Nanobody mutations against a Heliomicrobium DUF3343 protein

The target is a DUF3343 domain-containing protein from Heliomicrobium, possibly just one domain of it.

Target sequence: MITFLSPQEAMAAEDRLKAETICCLVVPTPRELGEGCGLSIRIFPGDVERCRGVLGKGSIKARFYAWNGQTAHWREIFGEKPLHLLPGREKC

Starting nanobody: QVQLQESGGGLVQAGGSLRLSCAASGSTSRIYEMGWYRQAPGKEREQVAGILSYGITDYADSVKGRFTISRDNDTVYLQMNSLKPEDTAVYYCAADRYSSSLYEPPTTYWGQGTQVTVSS

Modelled complex:
Amino acid sequence: MITFLSPQEAMAAEDRLKAETICCLVVPTPRELGEGCGLSIRIFPGDVERCRGVLGKGSIKARFYAWNGQTAHWREIFGEKPLHLLPGREKC
Amino acid sequence: QVQLQESGGGLVQAGGSLRLSCAASGSTSRIYEMGWYRQAPGKEREQVAGILSYGITDYADSVKGRFTISRDNDTVYLQMNSLKPEDTAVYYCAADRYSSSLYEPPTTYWGQGTQVTVSS
């Protein structure tokens, strides 16, 4: 999940991710994450670092979260290197 | 369909160590988080440790500095050091798997559990 400070940043992010052929879905921001605008972007876990690069080049401020289904909470994830065991790319 | 199999539980004296293992099998390619949970008799199940596919780890305050989670492919480990009687519980492995569709929520899978007993 990617969160933004404004709807303008969320829409700009969607445009940039789609231009890079990255699967993304605009969704209502989960209540737990509701400190910013009401729009967020869902992505596949394997695309996190690619999305950070694309949005960073666009100077788009964004925060990244992973869903923990065992605790039913979001966990903020930072720009750590991915494990080499990450799943293959998903097709849109 | 994901199956999780825990192993490595048993009886150990206080101050001792155990290493738990959890092997995931089946449709494992989309597992993005694995973790360990425990439930003592008469208590609610609690998170012990979690590991993301990006190497991010999280620990319960009660086990920090004593327990270490690690992952190798589809197997997750819990190294438990300086064990205390309070660590006595059934330990469950769990995995979160995302769908091939962004419209579907992720699914959580649970193992059957392994007993850890720490004697004083």

Numbering runs sequentially along each chain, with no antibody scheme. The target's site includes C23 to L25, R42 to V48, A66 to T71, and residues from R75 onward. Every structure and binding outcome here is computed, not measured. Mutations always belong to the binder, and the starting nanobody is the first running best.

Trial 1. Problem: Would I regret ordering E33D/G35A/Y54I? Solution: Probably; predicted binding gets far worse. Binder E33 hydrogen-bonds to target N68, G35 grazes target Q70, and Y54 lies against target P45, V48 and P82, hydrogen-bonding to the P45 backbone. Isoleucine cannot supply that bond, but the variant has no reliable placement and no single mutation can be blamed.

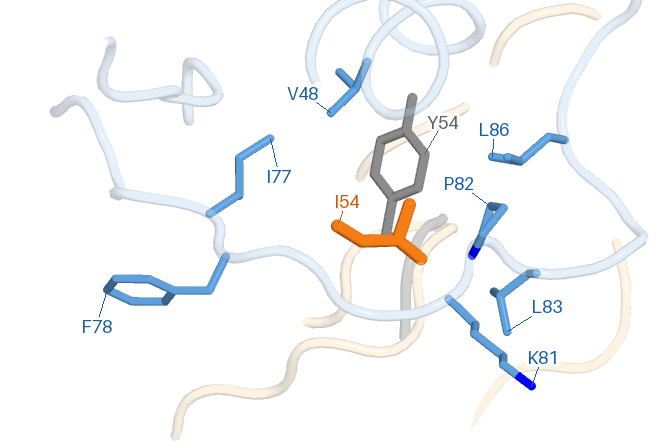
Y54I overlaid on the earlier pose near target V48, P82 and L83, with the old side chain gray, the new one orange and target residues blue. The close-ups each come from a single predicted structure, whose polar contacts are dashed; the text goes by what most predictions agree on, which may be fewer bonds.

Trial 2. Problem: Is the P105N variant a stronger binder than the running best? Solution: No, it is predicted to be far weaker, with no dependable pose. P105 in CDR3 only brushes target R42, so contacts explain little. Proline's rigidity may hold the loop in shape.

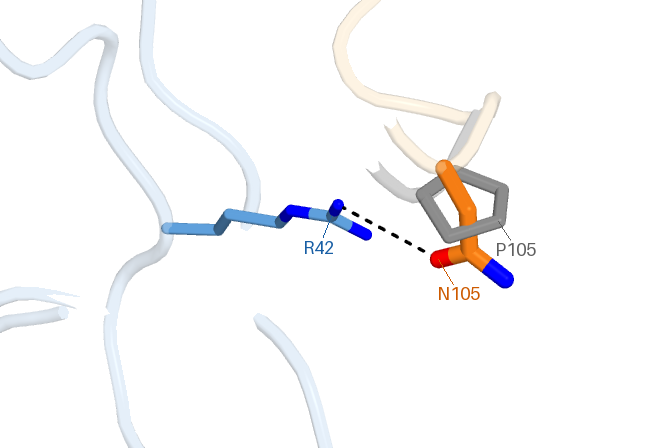
P105N beside target R42.

Trial 3. Problem: What is the expected outcome of S53F/A94H/S100F? Solution: Likely much impaired, with no convincing complex. Binder S53 makes a backbone hydrogen bond with target L83, A94 rests on target Q70, and S100 skims target F44 and E90. Each small side chain becomes a ring, so crowding is plausible.

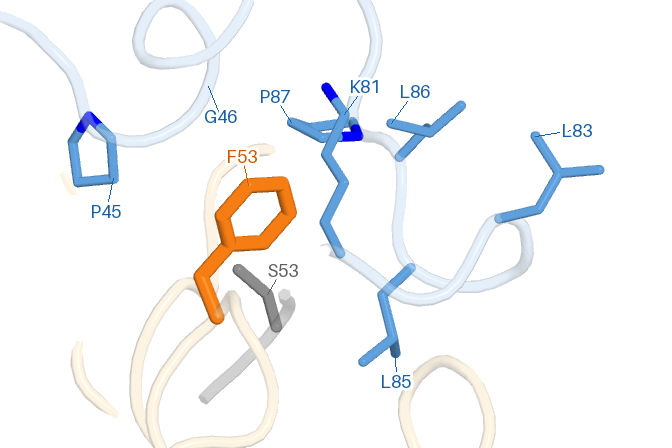
S53F near target L83, L85 and L86.

Trial 4. Problem: Does Y98D make this a weaker binder? Solution: Yes, it is predicted to be weaker. Y98 in CDR3 covers target F44, P45 and E90 and hydrogen-bonds to E90. Aspartate keeps only P45 and adds a salt bridge to target R89, while binder R30 loses its salt bridge with target E90 and sits near the like-charged R89. The new ion pair apparently cannot repay these losses.

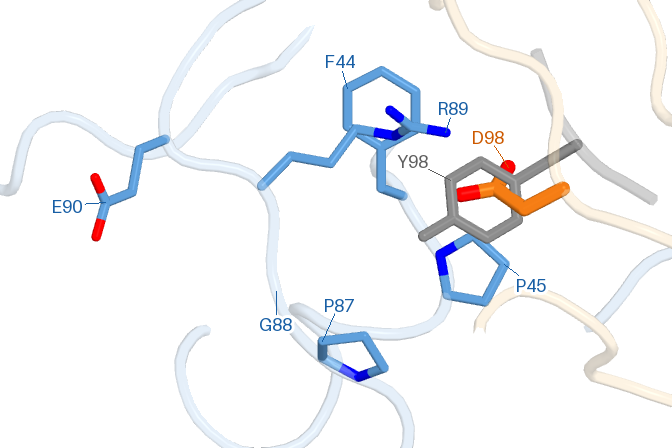
Y98D with target F44, P45, R89 and E90.

Trial 5. Problem: How is binding affected by Y32F/L52S/Y98F? Solution: Very negatively, in the prediction, and no pose is trustworthy. Binder Y32 touches target P45 and W67 and hydrogen-bonds to the W67 backbone, L52 leans on target R75, and Y98 hydrogen-bonds to target E90. Both tyrosines lose their hydroxyls and the leucine its greasy bulk; these effects cannot be separated here.

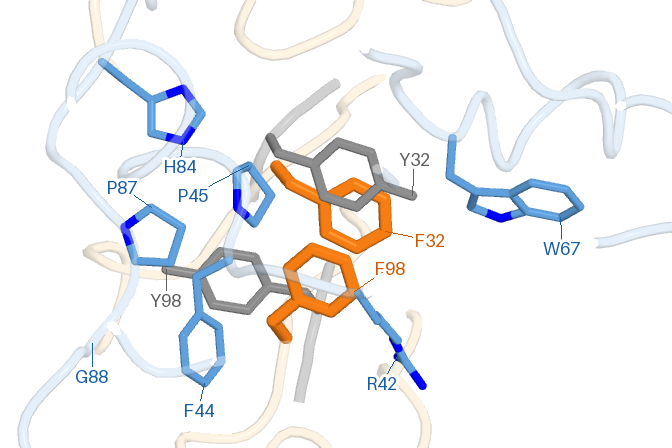
Y98F and Y32F near target F44, P45 and W67.

Trial 6. Problem: Is M34P/S101V/Y103L an order I would regret? Solution: Probably; computed binding is far worse, with no settled pose. Binder M34 and S101 lightly touch target Q70 and F44 respectively, and Y103 rests on target L25. Proline might distort the strand leaving CDR1, though it is not tested alone.

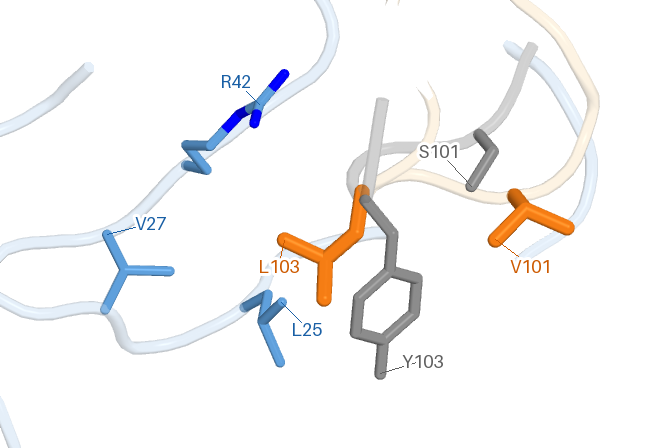
Y103L and S101V near target L25, V27 and R42.

Trial 7. Problem: Does the D96I variant bind more strongly than the running best? Solution: No, it is modelled as far weaker and cannot be placed reliably. D96 in CDR3 hydrogen-bonds to the backbone of target G69. A branched hydrocarbon cannot do so, which suggests this spot needs a polar side chain.

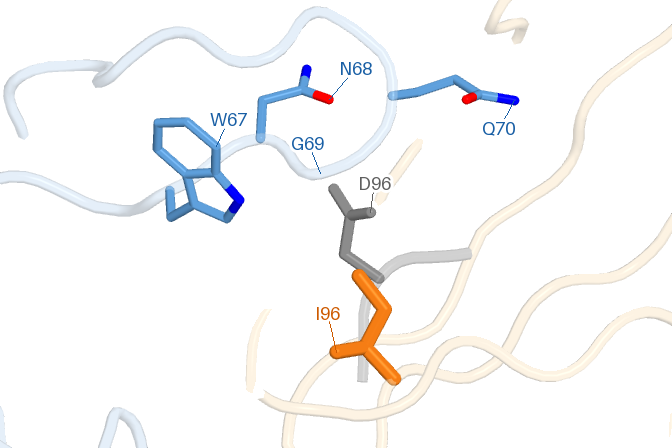
D96I beside target N68, G69 and Q70.

Trial 8. Problem: What should we expect from Y98L/S101D/L102F? Solution: Binding is likely much impaired, and no credible pose emerges. Binder Y98 loses the ring covering target F44 and P45, and S101 gains a charge near target F44. L102, nestled among target C23 to L25 and R42 to F44, grows larger. Any of these could contribute.

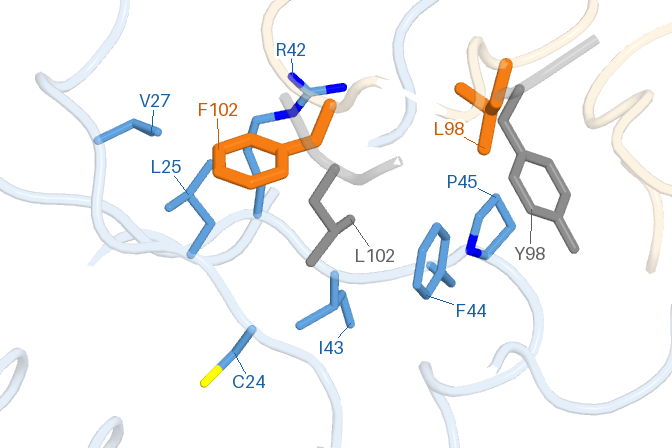
L102F and Y98L overlaid on the earlier pose near target L25, R42, F44 and P45.

Trial 9. Problem: Does Y54R/S99D/Y103R weaken binding? Solution: Yes, greatly, according to the prediction, which leaves the pose uncertain. Binder Y54 and Y103 lie on nonpolar target residues, including V48 and L25 respectively, and S99 grazes target F44. Charges probably suit these surfaces poorly, though the individual costs are unknown.

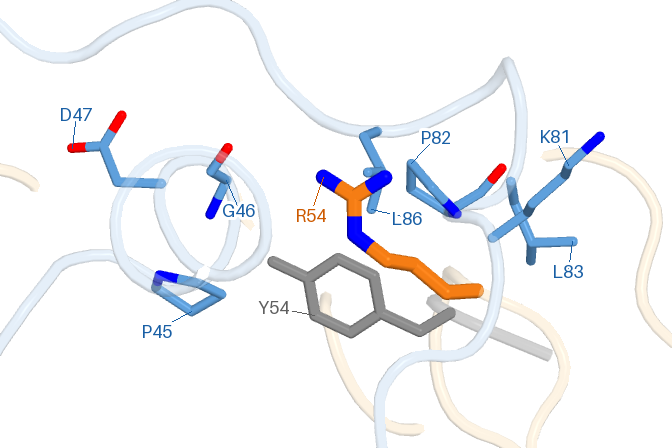
Y54R overlaid on the earlier pose near target P45, K81 and P82.

Trial 10. Problem: What does S29W/E104D/P106L do to binding? Solution: The predicted effect is strongly negative, with no reliable complex. Binder S29 brushes target P87, the E104 backbone hydrogen-bonds to target R42, and P106 sits against target W67. Added bulk in CDR1 or a reshaped CDR3 could be responsible.

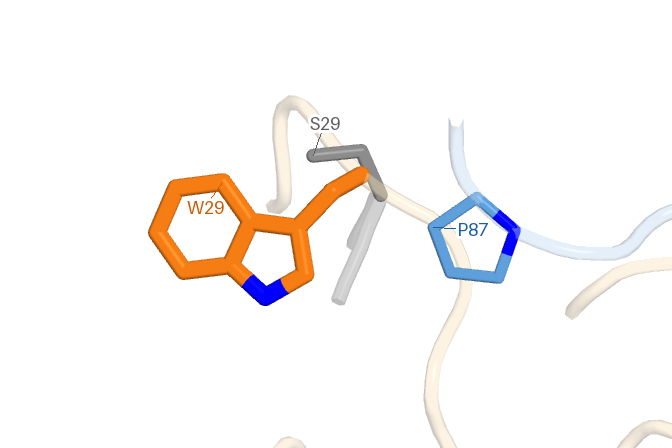
S29W overlaid on the earlier pose beside target P87.

Trial 11. Problem: Would ordering S53Y/D96N/L102P be a cause for regret? Solution: Probably; expected binding is far worse, and no pose is convincing. Binder S53, D96 and L102 hydrogen-bond to target L83, G69 and R42 respectively. L102 uses its backbone, which proline constrains and deprives of an amide hydrogen, but that is only one possible cause.

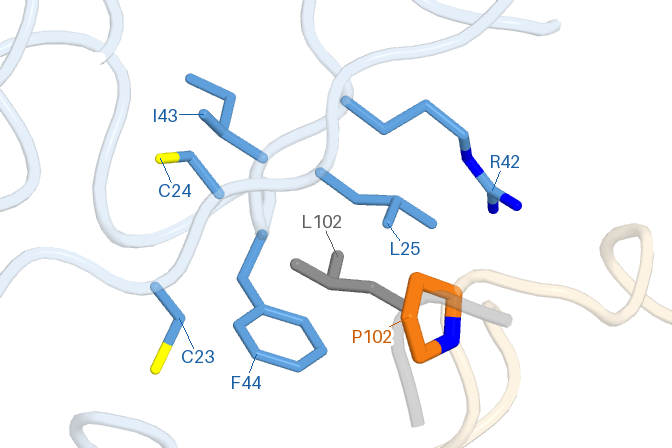
L102P overlaid on the earlier pose among target C23 to L25 and R42 to F44.

Trial 12. Problem: Is S99A a stronger binder than the running best? Solution: No, it is predicted to be about equivalent and is not kept. Serine and alanine at this CDR3 position both just graze target F44, so the hydroxyl seems dispensable.

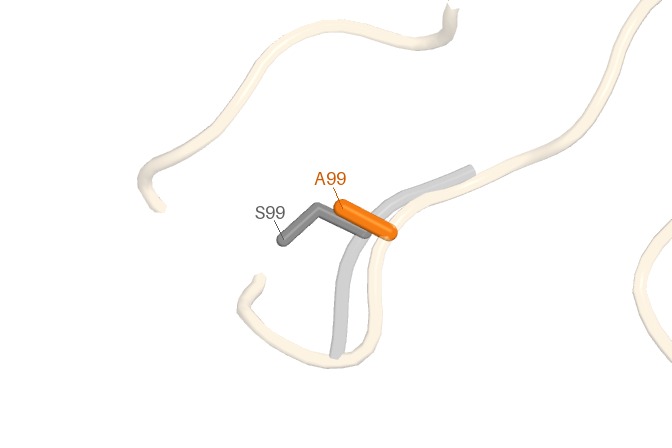
S99A, with no target residue close enough to be drawn.

Trial 13. Problem: What outcome is expected for E33D? Solution: Likely improved, and it becomes the running best. The shorter CDR1 acid gives up its hydrogen bond and packing with target N68 and only brushes target W67 and Q70. Binder R30 also loses packing against target E90. These contacts do not explain the gain. The result does suggest that trial 1 suffers from G35A, Y54I or the combination.

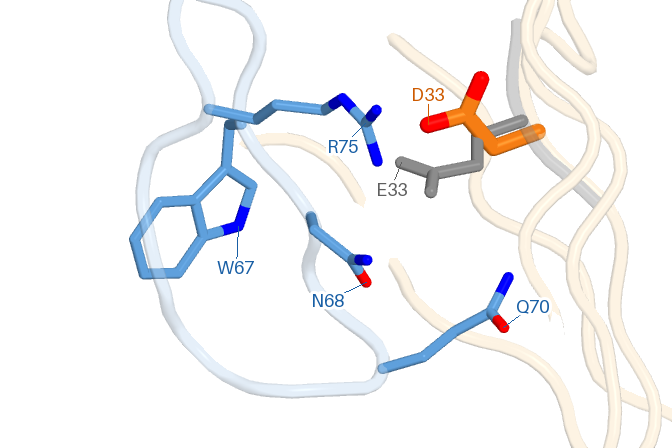
E33D near target W67, N68 and Q70.

Trial 14. Problem: Does adding G55Y make the binder weaker? Solution: Yes, far weaker in the model. G55 in CDR2 skims target K81 and L83; tyrosine hydrogen-bonds to target E49 and meets target E80 and K81, but the pose shifts. Despite new packing by binder Y32 and I56, the Y32 and S53 hydrogen bonds to the target's W67 and L83 backbone vanish, as does L52's contact with target R75. The ring seems too large for the original fit.

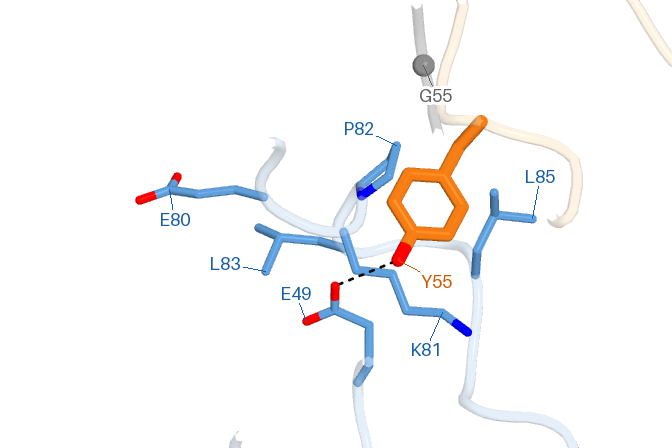
G55Y with target E49, E80, K81 and L83.

Trial 15. Problem: How does L102Y affect binding? Solution: Very negatively, as computed, leaving no dependable pose. Leucine in CDR3 fits among target C23 to L25 and R42 to F44. Tyrosine is longer, flatter and more polar, and probably mismatches that space.

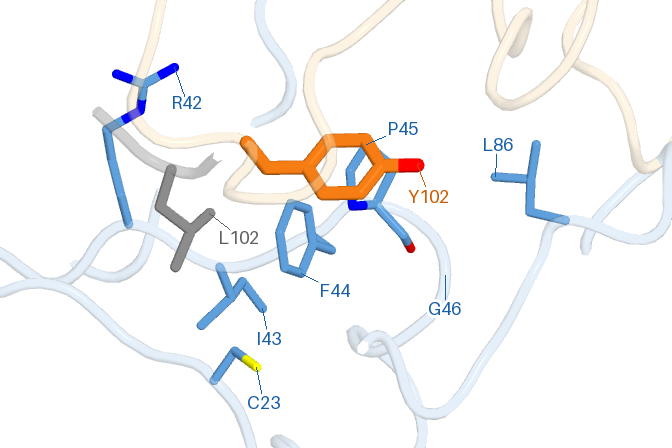
L102Y overlaid on the earlier pose near target C23, R42, I43 and F44.

Trial 16. Problem: Is G35W/S53R/L102F something I would regret ordering? Solution: Probably; predicted binding is far worse, without a credible pose. Binder G35 lies by target Q70, S53 meets target L83 and L86, and L102 sits against target R42 to F44. All grow, so clashes are plausible, though their source is unresolved.

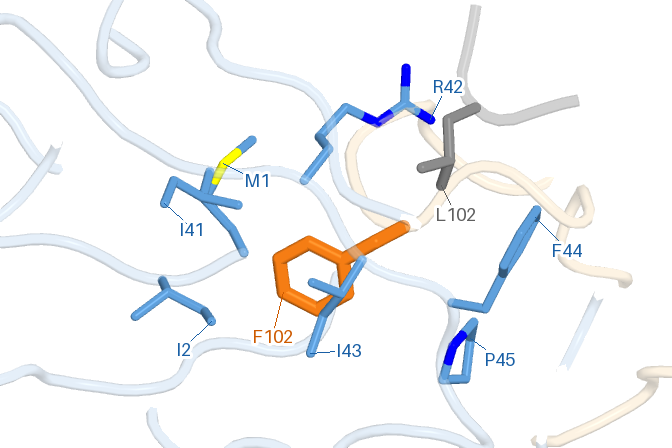
L102F overlaid on the earlier pose near target R42, I43 and F44.

Trial 17. Problem: Is the D96N/Y98F/T108A variant stronger than the running best? Solution: Yes, it is predicted to be stronger, and all three CDR3 mutations are kept. N96 retains the hydrogen bond to the target's G69 backbone and adds one to target Q70. F98 loses hydrogen bonds to target P87 and E90 but still covers target F44 and P45. A108 keeps touching target G69 while losing threonine's hydrogen bond there and its contact with Q70. Binder Y37 switches its hydrogen bond from target Q70 to N68, and the binder's A95 backbone bonds to Q70. This rearranged polar network may explain the gain, but no mutation earns individual credit.

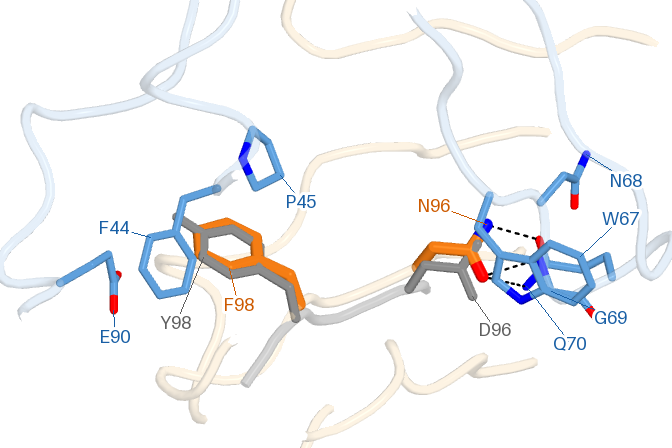
Y98F and D96N with target F44, P45, G69, Q70 and E90.

The overall best is E33D/D96N/Y98F/T108A, with a confidently modelled interface and far better predicted binding than the start.

Final sequence: QVQLQESGGGLVQAGGSLRLSCAASGSTSRIYDMGWYRQAPGKEREQVAGILSYGITDYADSVKGRFTISRDNDTVYLQMNSLKPEDTAVYYCAANRFSSSLYEPPTAYWGQGTQVTVSS

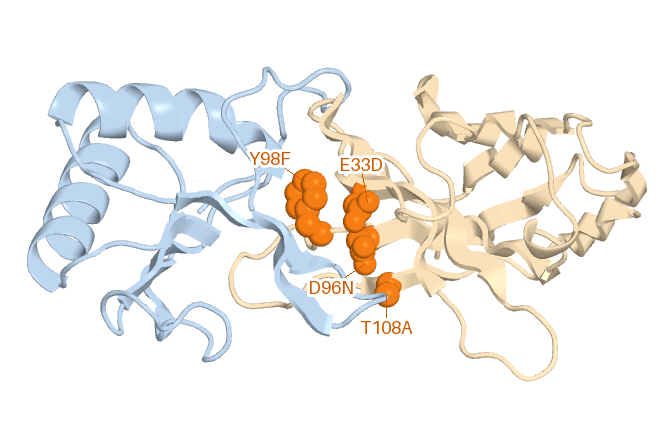
The final complex, with the target pale blue, the binder pale orange and side chains that differ from the start as orange spheres.

The predictions favor leucine at binder 102 against target C23 to L25 and R42 to F44, and an aromatic ring at binder 98 over target F44 and P45. They favor a small hydrogen-bonding side chain at binder 96 facing target G69, aspartate over glutamate at 33, and proline at 105. The best model also keeps binder Y32 and Y54 bonded to the target backbone, S53 paired with target L83, Y103 on target L25 and R30 salt-bridged to target E90, although none of these is mutated alone. The changes to avoid, by these predictions, are rings at binder 55 or 102, an acid at 98, isoleucine at 96 and the loss of P105.